# Editing an antibody against an archaeal UPF0033 protein

Our target was a UPF0033 domain-containing protein from unclassified Euryarchaeota: MSKVRRVDVLGFYCPVPVHEARRALNEMKEGEILEVISDDPETLHDIPALVARLNITLESVTENAGEFTFRLKNSEGKK

We started from this antibody Fv: VH: DVQLQESGPGLVKPSQSLSLTCSVTGYSITSRSYWNWIRQFPGNKLEWMGYITSEGYISYNPSLKNRVSITRDTSKNQFFLKLNSVTAEDTARYYCTRSRSQIWYWGQGTLVTVSA VL: DIVMTQSQKFMSTSVGDRVSITCKASQNILDLLAWYQQKPGQSPKLLIYSASNRFTGVPDRFTGSGSGTDFTLTINNMKSEDLADYFCQQGYMKPTTFGAGTKLELK

This is the structural model for those sequences.
């Protein structure tokens, strides 16, 4: 059972959402899940770039009414 | 190298709609950026009105909701401002801008006067 | 909305002076503040972004400092072409907001 942490960064401009996501991941253990909630479309580029840079897993990106939810697994990606 | 140029009527009557065009050269409006409208009132106060992104996402200043719409035509590399039900308080210089990574590029601005 | 306050509306100065223009945010905005110069009939020109980074082509006599809520634009060795309005802008939260400006004038 993986622990899920949520980071709410609604209303913020780049680079705040990606910085908060990176800070949260640095505090998390292997296999834990981070959910980042953003309404800044730059995160559609910045979060995947962060995932690639950290060599972790982006499990999903969903959108509802202009809000994006990124689900990141803090584990090495095999992709 | 990005250049932004505003165009549209300089005089609009109260209760009508203000419509402006931003023509962009040197950069595609579908390339990663925010495409904004900002206005400057007499007395120099600046107000962000809203944006459309390169992906087509829109955000408006809540102070203007229900009156403002921002659209684009990617084939002409242009984006547009419409402001409904104008009053004399909407008299301002209107700028289109491109923003990315905390850097903002400004057009030259166009004066719009709302008067009977 | 985040309120950006420039307490000095006008500043009298002389060529060669060191001039400091202040901007205060109503809450912590990290270093996400820009400074602009605007001359009559012209659009704002970016001077400083992210509190302290000079934009391309901006003379090194312009420096930005501060973080959190208190920010300063400093002009060393003031020149006549530096007579203008100066605005701050926060890029932390929507909507982006601006200071009311500080106008530099000759004594």
């Amino acid at each position: 059972m993986s622990k899920v942490r949520r980071v709410d960064v609604l209303g913020f401009y780049c680079p705040v959402p990606v910085h908060e996501a990176r800070r949260a991941l640095n505090e998390m253990k292997e296999g834990e899940i981070l959910e980042v909630i953003s309404d800044d479309p730059e995160t559609l580029h910045d979060i995947p770039a962060l995932v690639a840079r950290l060599n972790i897993t982006l499990e999903s990106v969903t959108e509802n009414a202009g809000e994006f939810t990124f689900r990141l697994k803090n584990s090495e990606g095999k992709k | 190298d990005v250049q932004l140029q505003e165009s549209g009527p300089g005089l609009v009557k109260p209760s009508q709609s203000l419509s402006l065009t931003c023509s962009v050269t040197g950069y595609s409006i579908t390339s990663r950026s925010y495409w904004n409208w900002i206005r400057q009132f007499p007395g120099n106060k600046l107000e962000w009105m809203g944006y459309i992104t390169s992906e087509g996402y829109i955000s408006y200043n809540p102070s203007l909701k229900n009156r403002v719409s921002i659209t684009r035509d990617t084939s002409k590399n242009q984006f547009f401002l419409k402001l409904n039900s104008v009053t004399a308080e909407d008299t301002a210089r209107y700028y289109c801008t491109r923003s990315r990574s905390q850097i903002w590029y400004w057009g030259q601005g166009t004066l719009v006067t709302v008067s009977a | 909305d985040i309120v950006m306050t420039q307490s000095q509306k006008f500043m009298s100065t002389s060529v060669g002076d060191r001039v400091s223009i202040t901007c205060k945010a109503s809450q912590n905005i990290l270093d996400l503040l820009a400074w602009y110069q605007q001359k009559p009939g012209q659009s704002p020109k970016l001077l400083i972004y992210s509190a302290s980074n000079r934009f391309t082509g901006v003379p090194d006599r312009f420096t930005g400092s501060g973080s959190g809520t208190d920010f300063t634009l400093t002009i060393n060795n003031m020149k006549s072409e530096d007579l203008a309005d100066y605005f701050c802008q926060q890029g932390y939260m929507k909507p982006t907001t601006f200071g009311a400006g500080t106008k530099l004038e000759l004594k």

The site included a target loop from Leu10 to Cys14, helical Pro15 and Val16, and strand residues Glu63 and Phe68. It also took in loop residues Asp39 and Asp40 and the following helix, bearing Pro41, Glu42, Leu44, His45 and Asp46.

Antibody residues carry H: or L: for heavy or light chain and are numbered sequentially along each chain; target residues have no prefix. Every structure and every change in binding here was predicted, and none was measured. Each candidate was compared with its parent, the best design up to that point.

## 1. H:Glu55Thr

H:Glu55Thr, in CDR-H2, was predicted to leave affinity about unchanged. Glutamate had hydrogen-bonded to His45, whereas the shorter threonine only grazed Pro41. That bond seemed dispensable, but we kept the parent.

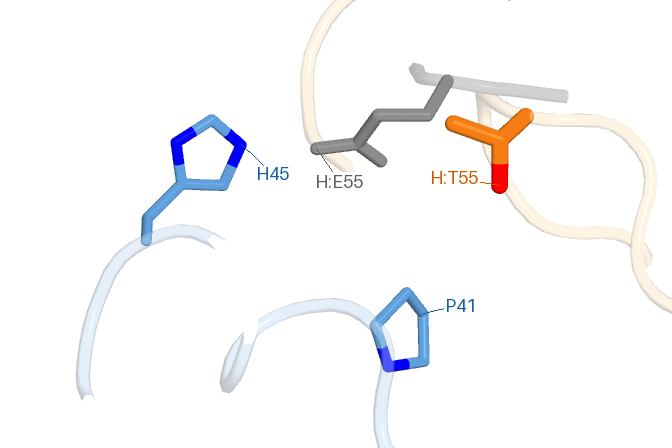
H:Glu55Thr beside Pro41 and His45, with the old side chain gray, the new one orange and target residues blue. In every panel, a dashed line is a polar contact in that particular model; the text counts only contacts that most of the models share.

## 2. H:Tyr57Trp

The calculation had no real preference for H:Tyr57Trp, also in CDR-H2. Both rings lay against Pro41, Leu44, Glu63 and Phe68, but tryptophan lacked tyrosine's hydrogen bond to Glu63. Covering this largely nonpolar patch probably mattered more than the hydroxyl. Tyrosine stayed.

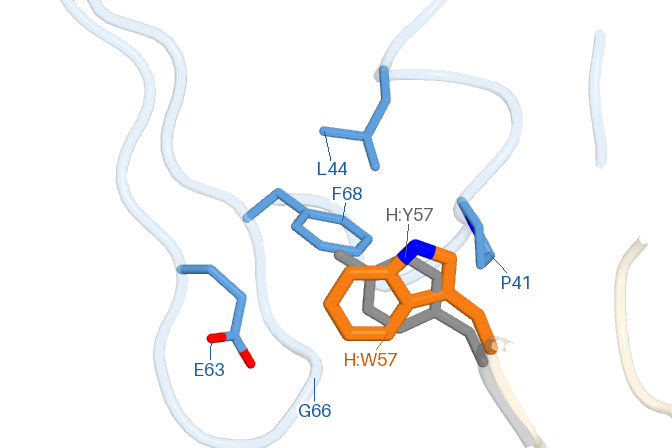
H:Tyr57Trp with Pro41, Leu44, Glu63, Gly66 and Phe68.

## 3. L:Gly91Ser

In CDR-L3, L:Gly91Ser was expected to make little difference to affinity. Glycine and serine alike only brushed Tyr13, so the added hydroxyl found no target partner, and we left it behind.

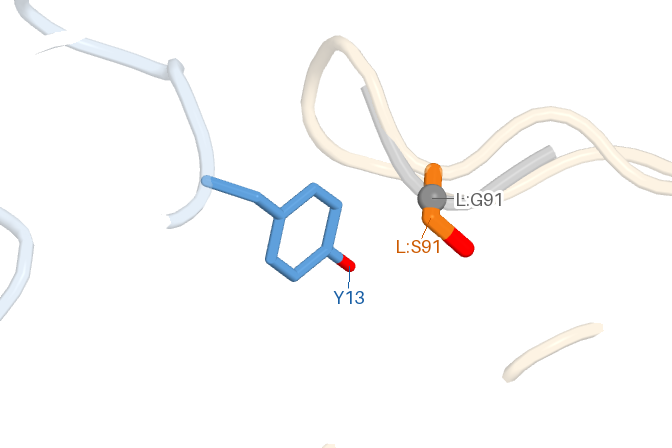
L:Gly91Ser next to Tyr13.

## 4. H:Tyr51Met

Back in CDR-H2, H:Tyr51Met was predicted to bind much like the parent and was not adopted. Tyrosine had lightly touched Tyr13, Asp39 and Pro41; methionine made no lasting target contact. Nearby gains and losses may have balanced: H:Tyr34 met Tyr13, for example, while H:Tyr57 left Leu44.

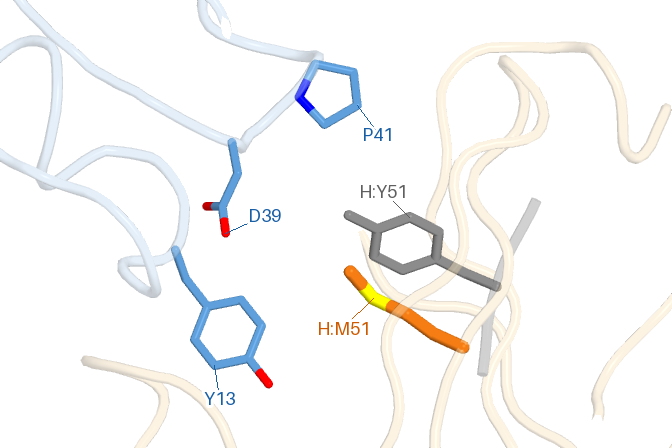
H:Tyr51Met with Tyr13, Asp39 and Pro41.

## 5. L:Tyr92Val

L:Tyr92Val, in CDR-L3, was expected to enhance affinity and became the parent. Valine kept the packing on Phe12 and the backbone-to-backbone hydrogen bond with Tyr13, but no longer reached Val16. Elsewhere, H:Tyr34 settled against Tyr13, H:Arg32 lost its packing on Glu42, and H:Glu55 approached that like-charged residue.

Why should a smaller side chain help? The contacts gave no clear answer, though branching at the beta carbon may have suited an extended backbone pairing with the target.

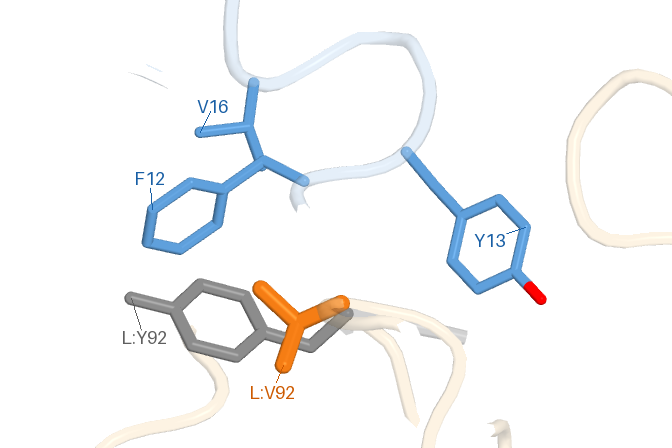
L:Tyr92Val with Phe12, Tyr13 and Val16.

## 6. H:Tyr51Val

The calculation disfavored H:Tyr51Val. Tyrosine's light contacts with Tyr13, Asp39 and Pro41 vanished, and neighboring tyrosines lost their hold on Tyr13 and Leu44. Since methionine had lost the same direct contacts without penalty, valine perhaps supported the surrounding residues less well.

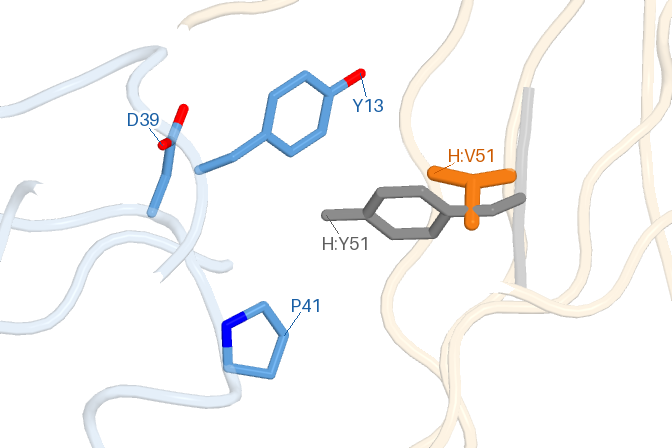
H:Tyr51Val with Tyr13, Asp39 and Pro41.

## 7. H:Glu55Phe

With H:Glu55Phe, the antibody was predicted to bind more weakly. The ring removed the like-charge pairing with Glu42 and rested on Pro41, Leu44 and His45, but the hydrogen bond to His45 went, as did H:Tyr57's bond to Glu63. Each bond had been lost before at no evident cost, so the ring's bulk, or the combined loss, may have been responsible.

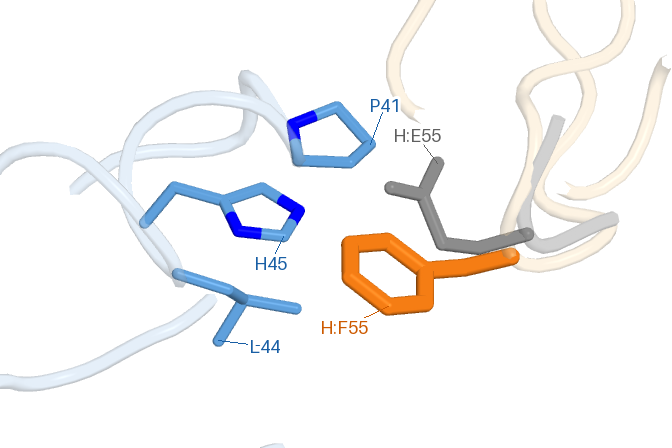
H:Glu55Phe against Pro41, Leu44 and His45.

## 8. H:Gln102Tyr

Moving to CDR-H3, H:Gln102Tyr was expected to reduce affinity. Tyrosine preserved glutamine's hydrogen bond to the Cys14 backbone and added packing on Cys14 and Pro15. Those contacts did not explain the result; touching more of the target was no guarantee of improvement.

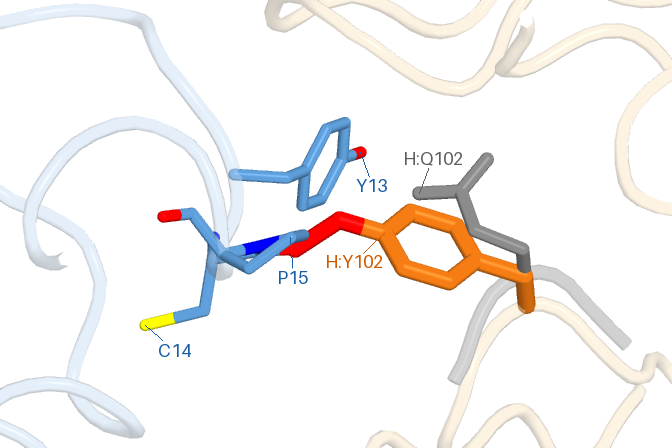
H:Gln102Tyr with Tyr13, Cys14 and Pro15.

## 9. L:Val92Ile

L:Val92Ile was neither favored nor disfavored by the calculation. Isoleucine held on to Phe12 and the backbone bond with Tyr13, and its extra carbon regained Val16. That reach apparently added little, so valine remained.

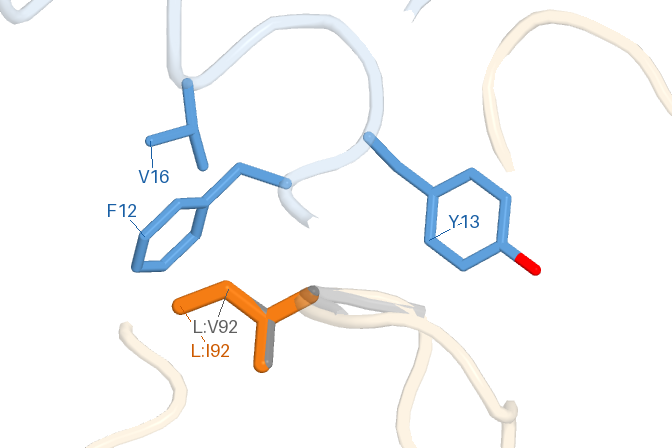
L:Val92Ile with Phe12, Tyr13 and Val16.

## 10. H:Arg32Lys

The CDR-H1 candidate H:Arg32Lys was predicted to bind more weakly. Arginine had formed salt bridges with Glu42 and Asp46 while lying against His45; lysine kept only the His45 contact. Hydrogen bonds to Glu63 and the Asp39 backbone also disappeared elsewhere. Positive charge alone seemed insufficient, probably because arginine's broad guanidinium group could span both carboxylates.

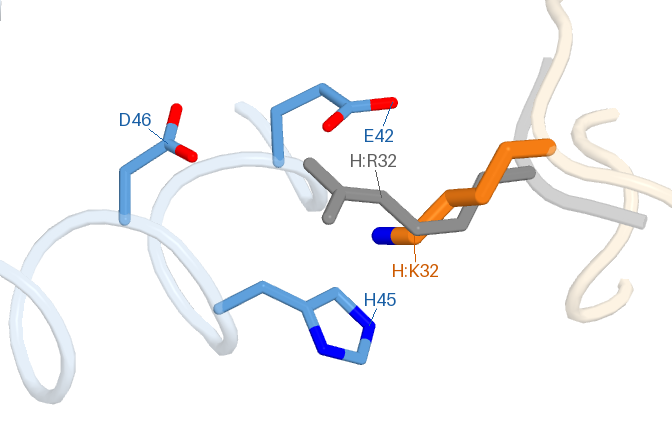
H:Arg32Lys facing Glu42, His45 and Asp46.

## 11. L:Thr96Asn

L:Thr96Asn, in CDR-L3, was expected to enhance affinity greatly, and we carried it forward. In the parent, threonine had scarcely reached Tyr13. Asparagine both packed against it and hydrogen-bonded to it, a plausible match between an amide and an aromatic residue with a polar tip. H:Arg32 also regained its packing on Glu42, while H:Gln102 lost its bond to Cys14.

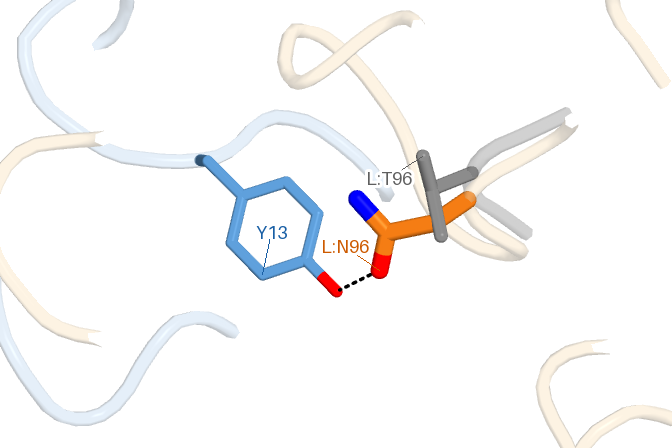
L:Thr96Asn beside Tyr13.

## 12. L:Asn96Leu

The calculation strongly disfavored L:Asn96Leu. Leucine, similar in size, still lay against Tyr13, but its side chain could not hydrogen-bond, and L:Lys94 slipped off that ring. New bonds from H:Ser99 to Tyr13 and from H:Gln102 to the Cys14 backbone did not compensate. This pointed to asparagine's amide as the valuable feature.

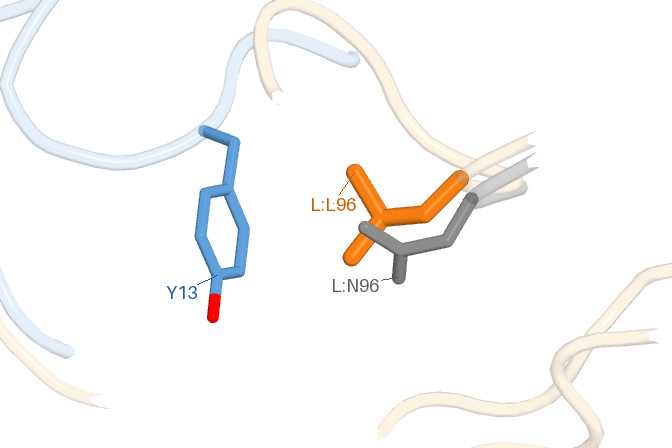
L:Asn96Leu beside Tyr13.

## 13. H:Arg32Thr

H:Arg32Thr was expected to reduce affinity. Short, neutral threonine gave up the salt bridges to Glu42 and Asp46 and the packing on His45, keeping no stable target contact. H:Tyr34 also left Glu42. As with lysine, the acidic helix face appeared to need arginine.

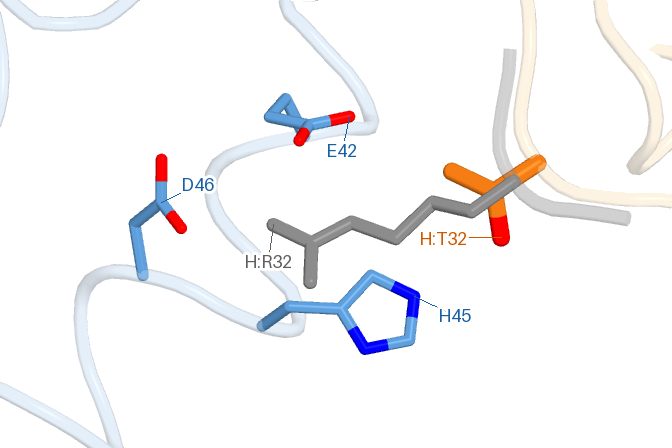
H:Arg32Thr with Glu42, His45 and Asp46.

## 14. H:Tyr51Leu

H:Tyr51Leu was predicted to bind far more weakly. Leucine packed on Tyr13, which tyrosine had merely skimmed, yet H:Arg32 lost its salt bridge to Asp46 and H:Glu55 its bond to His45. Taken with valine and methionine, this suggested that branched aliphatic side chains unsettled the neighborhood where a flexible one could adapt.

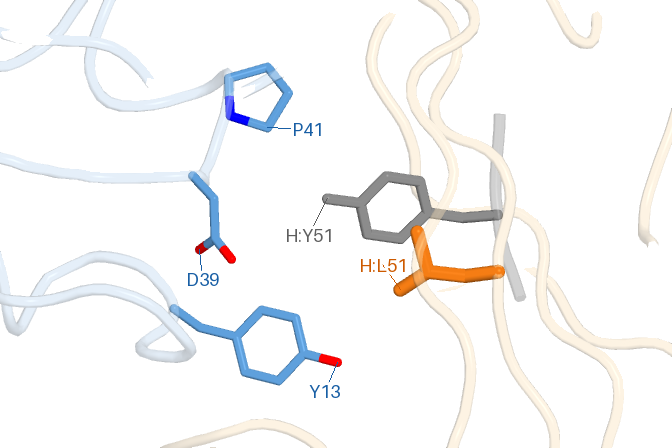
H:Tyr51Leu with Tyr13, Asp39 and Pro41.

## 15. H:Gln102Glu

Predicted affinity hardly moved with H:Gln102Glu. By now glutamine only grazed Cys14, and glutamate had no persistent target contact, so the new charge probably had little to act on. We retained glutamine.

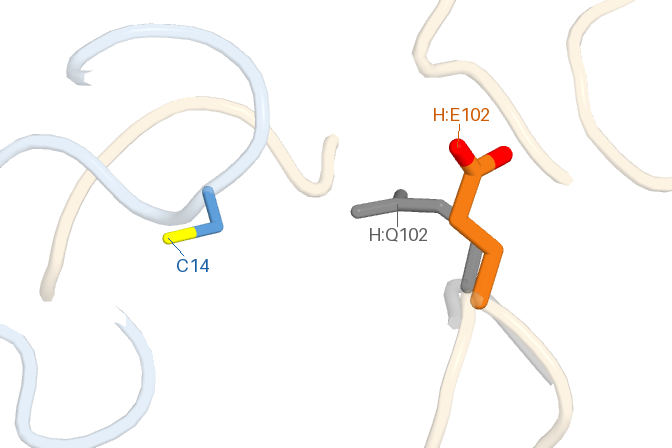
H:Gln102Glu near Cys14.

## 16. H:Thr53Tyr

In CDR-H2, H:Thr53Tyr was predicted to bind more tightly and became the parent. Threonine had rested only on Pro41; tyrosine extended across Pro41 and Glu42 and hydrogen-bonded to the latter. Around it, H:Arg100 gained a salt bridge to Glu42, H:Tyr51 packed on Pro41, and H:Glu55 no longer sat near Glu42's charge, although H:Tyr34 lost its packing there. A ring for the proline and a hydroxyl for the carboxylate seemed to suit the start of this helix.

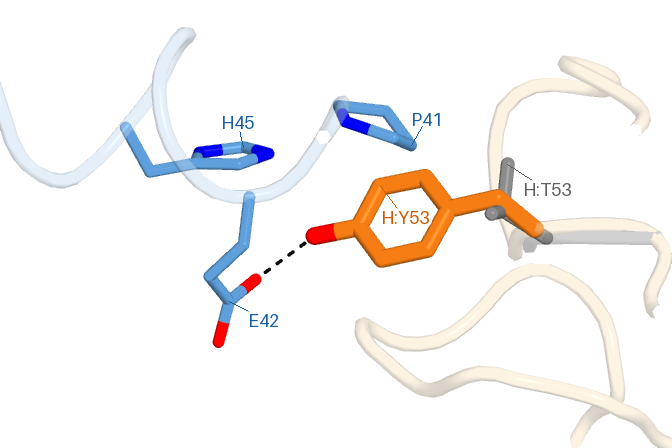
H:Thr53Tyr with Pro41, Glu42 and His45.

## 17. L:Val92Thr

For L:Val92Thr, we saw essentially no change in expected affinity and kept valine. Threonine preserved the Phe12 packing and the backbone bond with Tyr13. The similar results for valine, isoleucine and threonine suggested that their shared beta-branched shape mattered more than polarity.

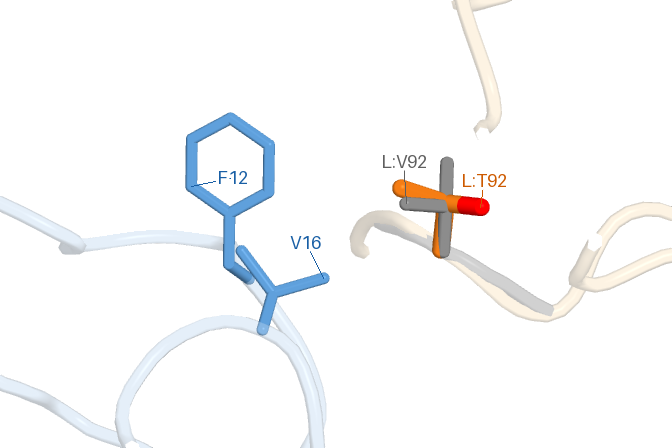
L:Val92Thr with Phe12 and Val16.

## 18. H:Tyr53Asn

H:Tyr53Asn was disfavored by the calculation. Asparagine still touched Pro41 but lost both the packing and the hydrogen bond with Glu42, and H:Tyr34's return to Glu42 did not make up for it. Like threonine, it was probably too short.

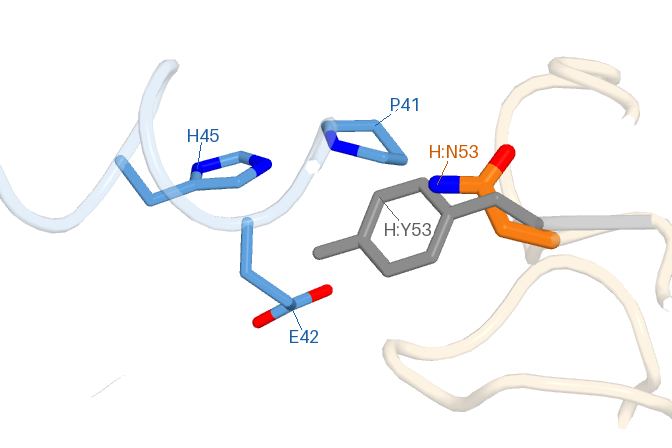
H:Tyr53Asn with Pro41, Glu42 and His45.

## What the predictions favored

The best design came from candidate 16 and combined L:Tyr92Val, L:Thr96Asn and H:Thr53Tyr. It was predicted to bind far more tightly than the starting antibody, with a confidently modelled interface.

Its sequence was: VH: DVQLQESGPGLVKPSQSLSLTCSVTGYSITSRSYWNWIRQFPGNKLEWMGYIYSEGYISYNPSLKNRVSITRDTSKNQFFLKLNSVTAEDTARYYCTRSRSQIWYWGQGTLVTVSA VL: DIVMTQSQKFMSTSVGDRVSITCKASQNILDLLAWYQQKPGQSPKLLIYSASNRFTGVPDRFTGSGSGTDFTLTINNMKSEDLADYFCQQGVMKPNTFGAGTKLELK

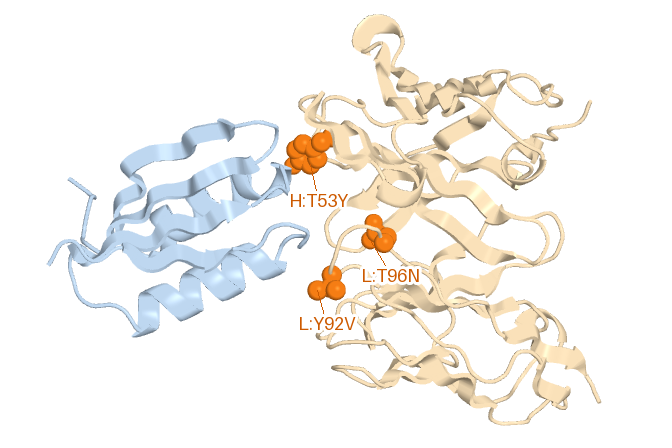
The final complex, with the target pale blue, the antibody pale orange and side chains that differ from the start as orange spheres.

So what did this target want? Along its Gly11 to Tyr13 loop, the predictions favored backbone pairing with CDR-L3, a beta-branched residue at L:92 against Phe12, and asparagine at L:96 bonding to Tyr13. L:Lys94, never edited, added backbone pairing with Gly11 and a salt bridge to Asp39.

On the acidic helix, they favored arginine at H:32 to bridge Glu42 and Asp46, and tyrosine at H:53 to cover Pro41 and bond to Glu42. Either tyrosine or tryptophan at H:57 suited the patch around Leu44 and Phe68.

The predictions argued against lysine or threonine at H:32, short side chains at H:53, leucine at L:96, valine or leucine at H:51, and the aromatic rings tried at H:55 and H:102. Extra packing alone was a poor guide; the favored additions paired it with a well-placed hydrogen bond.